# Mutating a nanobody against the ribosomal silencing factor RsfS

The target is RsfS from a Planctomycetota bacterium: MPDETPEPRRLNCSSRQLALYAAARMLDKGGEDVAVLALVPGTRIFDYIVLASGRSERQTTTLAAEVYHFCKRHQIPHRPVEGAQGWRVVDCFDVVVHAFTEEQRAYYDLDHLWSDAETLDLARELPLLPPVDDDEDTAG

The starting binder is a 116-residue nanobody: EVQLVESGGGLVQAGGSLRLFCAASGFTFGDRAVAWLRQAPGKRREWVALIIGETIAYYADSVKDRFTISRDNAKNTVSLQMNSLKPEDTAIYFCARTDKDYGLLWGQGTQVTVSS

Predicted starting complex, target first:
């Protein structure tokens, strides 16, 4: 018999909110130089790119895994983690997340690829995110 | 000197195919991000395709499943295979890479004209 627990809630969020949640998760795991770029409407390849640096190849893997598991837990459509040494990608279709070592970030240089993109002000926008029920531990 | 040179454009009938090439001189693409953009008369330049790393590719919705971006690092080139061409694909096509001073560096472009 399948478990009759309540069906997990699907997170109802915009692509902008998803990008901000991903950024917040990577910041919480020690991601550095975290940036969210909103591509100009009509660019049509994806809507947001999220960039973060990890201090090591292991940390880049941790940053990407955090975003991947967030998407999986909240039933957000996504692809398996891709990438190579010092570079991991989580493709959530309208939002694409990249975690790099500093060397790989400079090498790929995605920060400068979009001349018309808006860089989101994370200090202003992250506090406005609705809280997400990601932890069911009882208060203590 | 750093240059990008697009080639392979031309006149083709609707439903036809063309393959564009982007050759780099003065630097090596490696696994760096390379984009194809296009600009039709009177319209803004728009993104067509992007390749990052060896095989990670993204496409505009309007060209998805018809166009394929690929790279050949042995030849230091990136190509765009364009199938099932439509008159609305008529444009000057540019390949581009990032540049620390200009945001994007691209070549002179290659004209693709699709007749009905």
């Amino acid at each position: 018999m399948p478990d009759e627990t309540p069906e997990p809630r699907r997170l109802n969020c915009s692509s902008r909110q998803l990008a901000l949640y991903a950024a917040a998760r990577m910041l919480d795991k020690g991601g550095e130089d975290v940036a969210v770029l909103a591509l100009v409407p009509g660019t049509r390849i994806f809507d947001y790119i999220v960039l973060a640096s990890g201090r090591s190849e292991r940390q880049t893997t941790t940053l990407a895994a955090e975003v991947y598991h967030f998407c999986k837990r909240h039933q957000i459509p996504h692809r398996p983690v891709e990438g190579a040494q010092g570079w991991r990608v989580v493709d959530c279709f309208d939002v694409v997340v990249h975690a790099f070592t500093e060397e790989q970030r400079a090498y790929y240089d995605l920060d400068h690829l979009w001349s018309d993109a808006e860089t989101l002000d994370l200090a202003r926008e992250l506090p406005l995110l609705p809280p997400v029920d990601d932890d069911e531990d009882t208060a203590g | 000197e750093v240059q990008l040179v697009e080639s392979g454009g031309g006149l083709v009938q609707a439903g036809g195919s063309l393959r564009l090439f982007c050759a780099a001189s003065g630097f090596t693409f490696g696994d760096r991000a390379v984009a194809w953009l296009r600009q039709a008369p009177g319209k803004r330049r728009e993104w067509v395709a992007l390749i990052i790393g060896e095989t990670i590719a993204y496409y505009a919705d309007s060209v998805k499943d018809r166009f394929t971006i690929s790279r050949d690092n042995a030849k230091n080139t990136v190509s765009l295979q364009m199938n099932s061409l439509k008159p609305e694909d008529t444009a000057i096509y540019f390949c581009a890479r990032t540049d620390k001073d200009y945001g994007l560096l691209w070549g002179q472009g290659t004209q693709v004209t699709v007749s009905s």

Residues are numbered sequentially along each chain, with no antibody scheme. The nanobody's CDR1 and CDR3 loops meet a helical stretch of the target running from Tyr107 to Leu113. CDR2 covers a nonpolar patch that includes the target's Phe46, Trp87 and Val96, while the framework reaches the target loop around Arg44.

Every structure and outcome here is predicted, and none is measured. Each mutant is built on the baseline, the best design so far.

## 1. Positions 52 and 58

Changing isoleucine 52 to glycine and tyrosine 58 to phenylalanine yields a far looser predicted binder, with no reliable pose. In the baseline, these CDR2 residues cover much of the target: Ile52 lies against Trp87, Tyr108 and Leu110, and Tyr58 against Phe46 and Val96. Glycine removes a whole side chain, making it the likelier culprit.

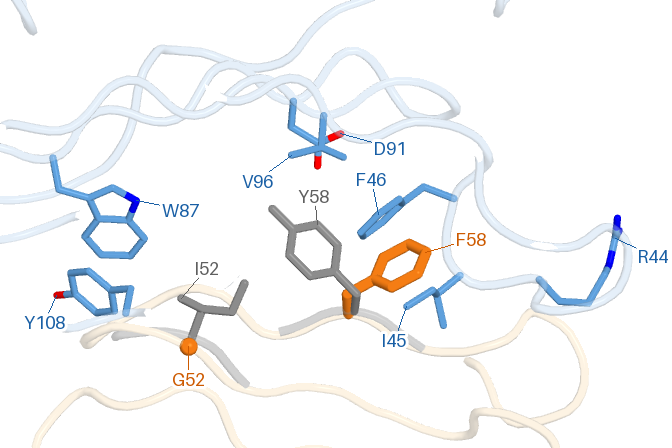
Positions 52 and 58, with the mutant overlaid on the earlier pose near target Phe46, Trp87 and Tyr108 (old side chains gray, new orange, target blue). Only one of the repeated predictions is pictured each time, with dashes for its possible hydrogen bonds; some don't hold up in repeat predictions, and the text doesn't count them.

## 2. Positions 97 and 102

With arginine 97 to lysine and tyrosine 102 to arginine, the nanobody is predicted to perform better. Neither CDR3 position touches the target consistently, before or after, so contacts do not explain the gain. This becomes the baseline.

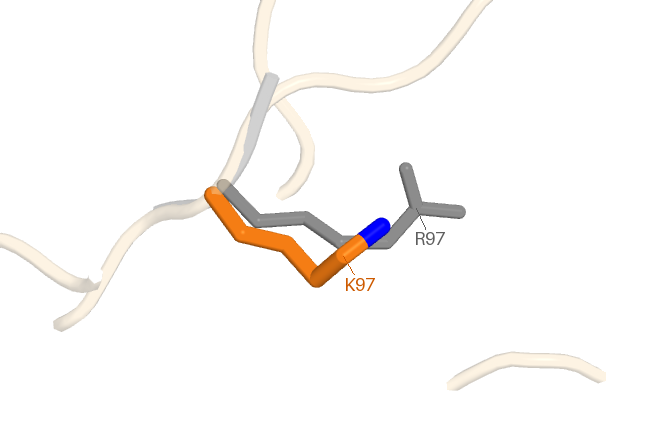
Arginine 97 to lysine, with no target residue close enough to draw.

## 3. Positions 30 and 31

Mutating glycine 30 to serine and aspartate 31 to phenylalanine sharply weakens modelled binding, leaving no dependable pose. In the baseline's CDR1, Gly30 grazes the target's Tyr107 and Asp31 makes a backbone hydrogen bond to it. Losing glycine's flexibility or adding a bulky ring could disturb that arrangement.

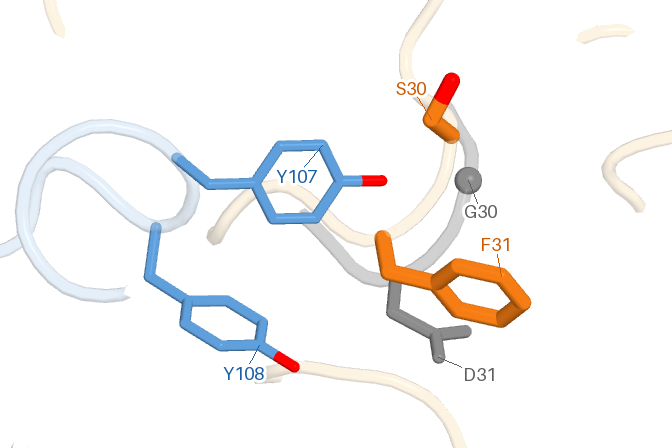
The mutations at 30 and 31 beside target Tyr107 and Tyr108.

## 4. Positions 58 and 59

Next come tyrosine 58 to asparagine and tyrosine 59 to phenylalanine, and predicted binding drops. Asn58 keeps the target's Phe46, adds Ile45 and hydrogen-bonds to Asp91, but loses Val96. The binder's Leu50 also reaches Phe46, while position 59 stays peripheral. A new hydrogen bond may be poor compensation for a ring on a nonpolar surface.

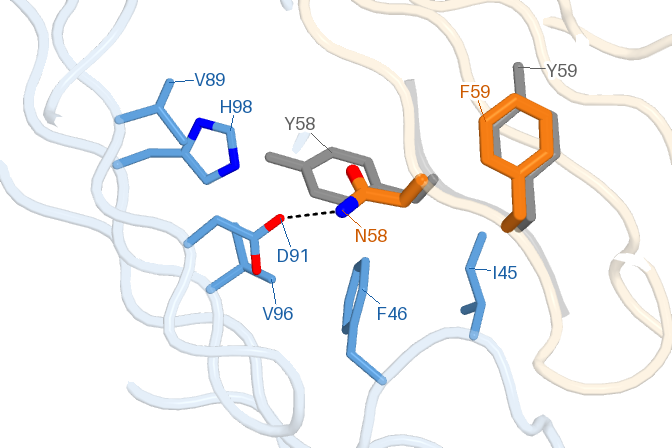
The mutations at 58 and 59 near target Phe46, Asp91 and Val96.

## 5. Positions 50 and 98

Predicted affinity after leucine 50 to phenylalanine and threonine 98 to asparagine is greatly reduced. In CDR2, Phe50 adds the target's Leu110 to its contacts with Leu113 and Trp114. In CDR3, Asn98 retains the hydrogen bond to the target's Asp109 but trades Leu113 for His112. Lost nonpolar packing at 98 or crowding at 50 could be responsible.

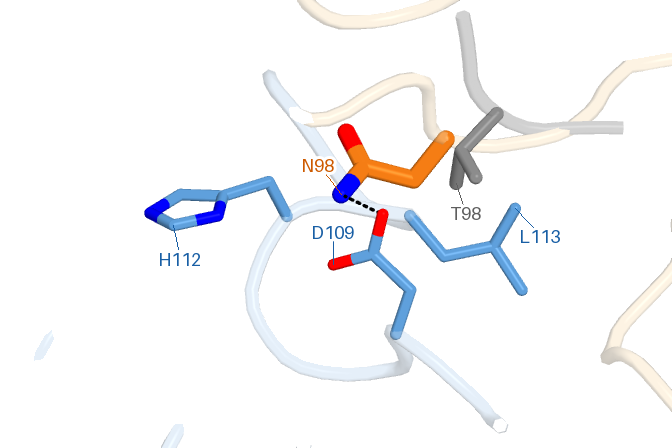
Threonine 98 to asparagine beside target Asp109, His112 and Leu113.

## 6. Positions 56 and 58

Changing isoleucine 56 to valine and tyrosine 58 to phenylalanine yields a tighter predicted binder. Val56 stays on the target's Trp87 and exchanges Val89 for Glu82. Phe58 holds the target's Phe46 and Val96 and now touches Asp91, while the binder's Leu50 gains Phe46. The ring may settle better without its hydroxyl, though either mutation could be helping. Both join the baseline.

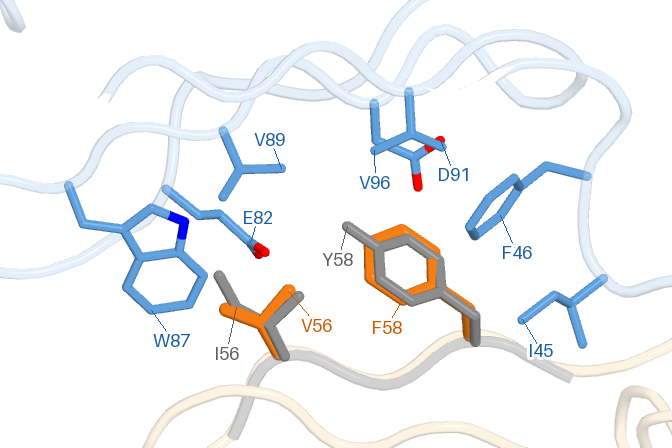
The mutations at 56 and 58 near target Phe46, Glu82, Trp87 and Val96.

## 7. Positions 31 and 104

The form with aspartate 31 to tryptophan and leucine 104 to phenylalanine performs far worse in the prediction. Trp31 keeps the backbone bond and rests against the target's Tyr107 and Tyr108. Phe104, in CDR3, meets the target's Leu113 as leucine did, but the binder's Thr98 no longer packs against Asp109. The larger rings may be displacing their neighbours.

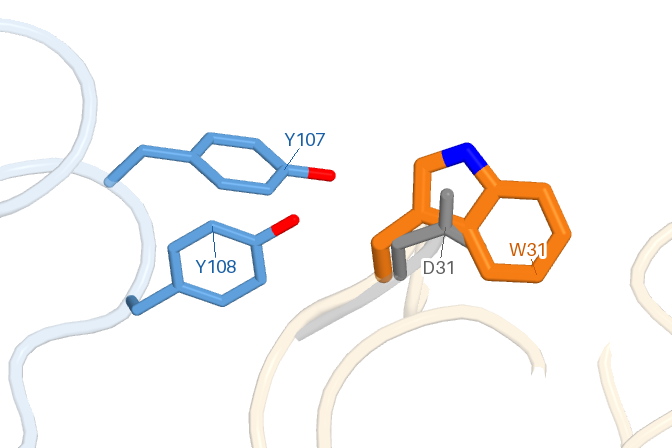
Aspartate 31 to tryptophan beside target Tyr107 and Tyr108.

## 8. Positions 29, 57 and 59

Together, phenylalanine 29 to leucine, alanine 57 to threonine and tyrosine 59 to phenylalanine strengthen modelled binding. Position 29 still skims the target's Tyr107, position 57 loses a faint contact with Arg79, and position 59 brushes Arg44 as well as Ile45. Such marginal contacts offer no clear explanation. All three enter the baseline.

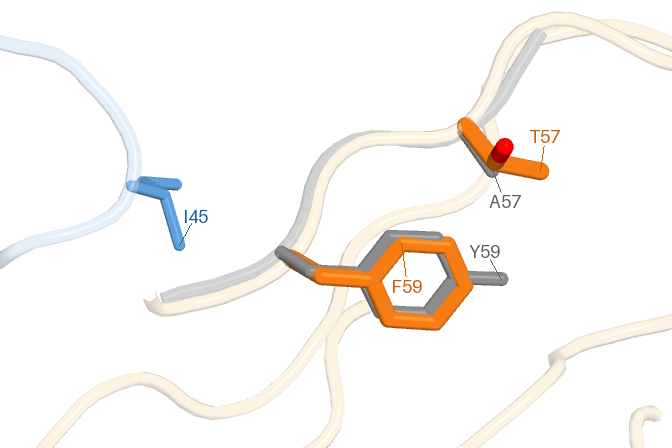
The mutations at 57 and 59 near target Ile45.

## 9. Positions 52, 58 and 100

With isoleucine 52 to valine, phenylalanine 58 to isoleucine and lysine 100 to arginine, predicted binding falls steeply and the pose becomes uncertain. Lys100 had no stable target contact, so suspicion falls on CDR2, where smaller side chains may underfill the space by the target's Trp87 and Phe46.

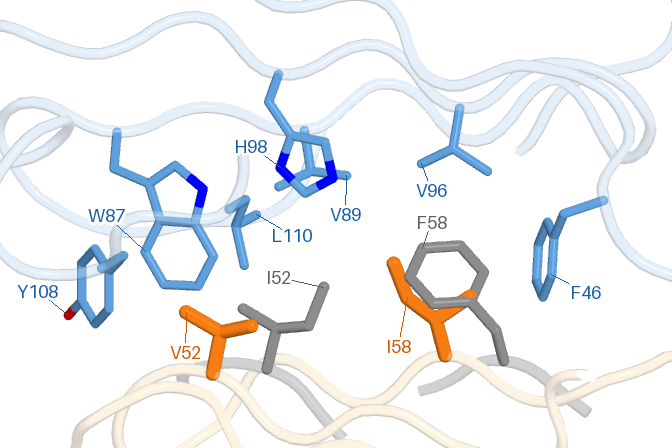
The mutations at 52 and 58 near target Phe46, Trp87, Val96 and Tyr108.

## 10. Positions 31 and 57

Expected affinity after aspartate 31 to tryptophan and threonine 57 to tryptophan is much reduced, with no convincing pose. In the current baseline, Asp31 both touches and hydrogen-bonds to the target's Tyr107 and Tyr108, whereas Thr57 has no regular partner. Tryptophan cannot accept hydrogen bonds as a carboxylate does, though bulk at 57 may also hurt.

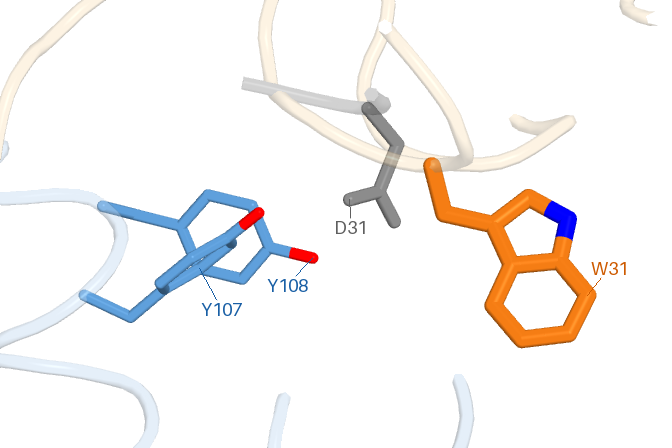
Aspartate 31 to tryptophan near target Tyr107 and Tyr108.

## 11. Positions 31 and 56

Changing aspartate 31 to threonine and valine 56 to proline yields a looser predicted binder. Thr31 still hydrogen-bonds to the target's Tyr107 but lets go of Tyr108. Pro56 keeps the target's Trp87 and loses Glu82. Either loss could matter.

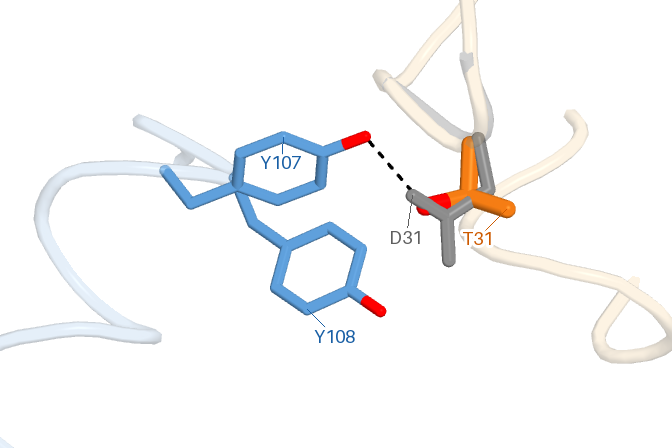
Aspartate 31 to threonine beside target Tyr107 and Tyr108.

## 12. Positions 30 and 58

The mutant with glycine 30 to aspartate and phenylalanine 58 to valine is predicted to perform far worse, and cannot be placed reliably. Valine is probably too short to span the target's Phe46 and Val96, and replacing Gly30 may strain CDR1 beside the target's Tyr107.

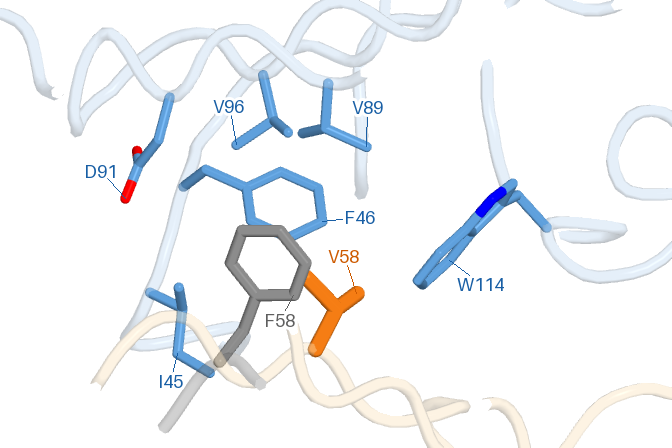
Phenylalanine 58 to valine near target Phe46, Val96 and Trp114.

## 13. Positions 32, 58 and 59

Combining arginine 32 to tyrosine, phenylalanine 58 to tyrosine and phenylalanine 59 to tyrosine greatly weakens computed binding, and no clear pose emerges. Earlier baselines docked with tyrosines at 58 and 59. That points tentatively to CDR1, where a rigid ring may not reproduce the fit of Arg32 against the target's Tyr107.

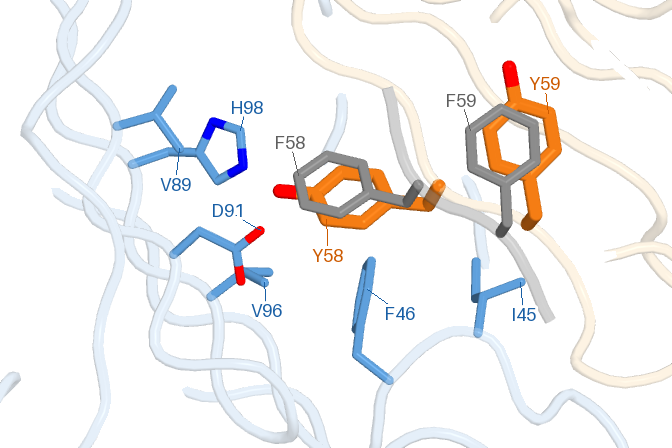
The mutations at 58 and 59 near target Ile45, Phe46 and Val96.

## 14. Positions 52 and 98

With isoleucine 52 to alanine and threonine 98 to histidine, predicted binding drops sharply. Ala52 keeps the target's Trp87 but loses Tyr108 and Leu110. His98 still bonds to the target's Asp109, yet both it and the binder's Leu50 lose Leu113. A new hydrogen bond from the binder's Glu46 to the target's Thr43 apparently cannot offset the thinner packing.

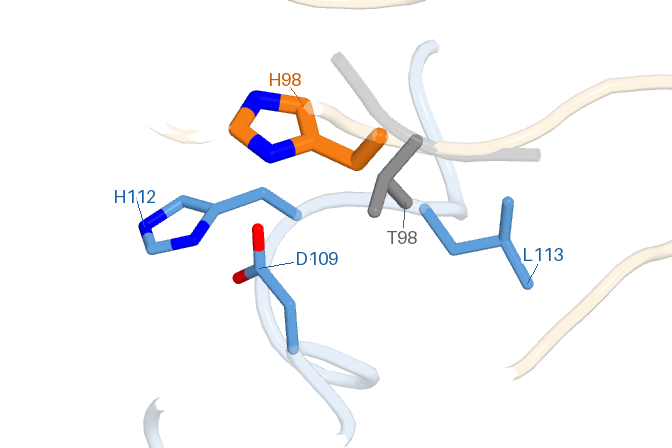
Threonine 98 to histidine beside target Asp109, His112 and Leu113.

## 15. Positions 31 and 98

Modelled affinity after aspartate 31 to asparagine and threonine 98 to histidine is reduced. Asn31 keeps its backbone bond and packing with the target's Tyr107 but loses its other hydrogen bonds and Tyr108. His98 retains threonine's partners. However, the binder's Leu50 comes off the target's Leu113, and its Trp47 off Thr43 and Ile45, suggesting a shifted fit.

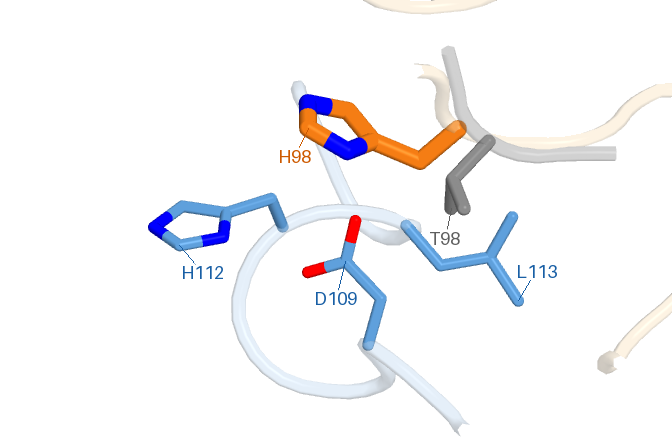
Threonine 98 to histidine near target Asp109, His112 and Leu113.

## What RsfS wants from a binder

The best design is mutant 8, which also carries the mutations of mutants 2 and 6: EVQLVESGGGLVQAGGSLRLFCAASGFTLGDRAVAWLRQAPGKRREWVALIIGETVTFFADSVKDRFTISRDNAKNTVSLQMNSLKPEDTAIYFCAKTDKDRGLLWGQGTQVTVSS

It is predicted to bind far better than the starting nanobody, with a confidently modelled interface.

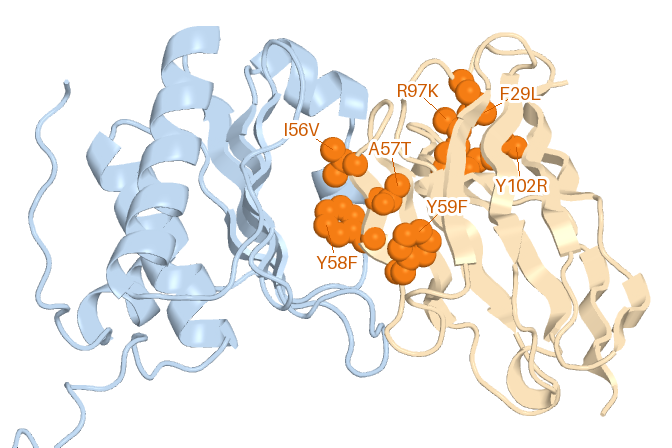
The final complex, with the target pale blue, the binder pale orange and the mutated side chains as orange spheres.

Since mutations always came in groups, individual preferences are inferences. The predictions favor a nonpolar core on the binder: isoleucine at 52 against the target's Trp87, Tyr108 and Leu110, phenylalanine at 58 over Phe46 and Val96, and valine at 56 beside Trp87. The binder's Trp47, Leu50 and Leu104 gather around the target's Leu113, with the first two also covering Trp114.

Around that core, they favor compact polar residues. The binder's Asp31 bonds to the target's Tyr107 and Tyr108, Thr98 to Asp109, and the backbone of Asp61 to Arg44. Gly30 and Arg32 are worth keeping beside the target's Tyr107.

The predictions argue against shrinking the binder's position 52, removing the ring at 58, replacing Asp31 or Thr98, and adding aromatic bulk at 50 or 104.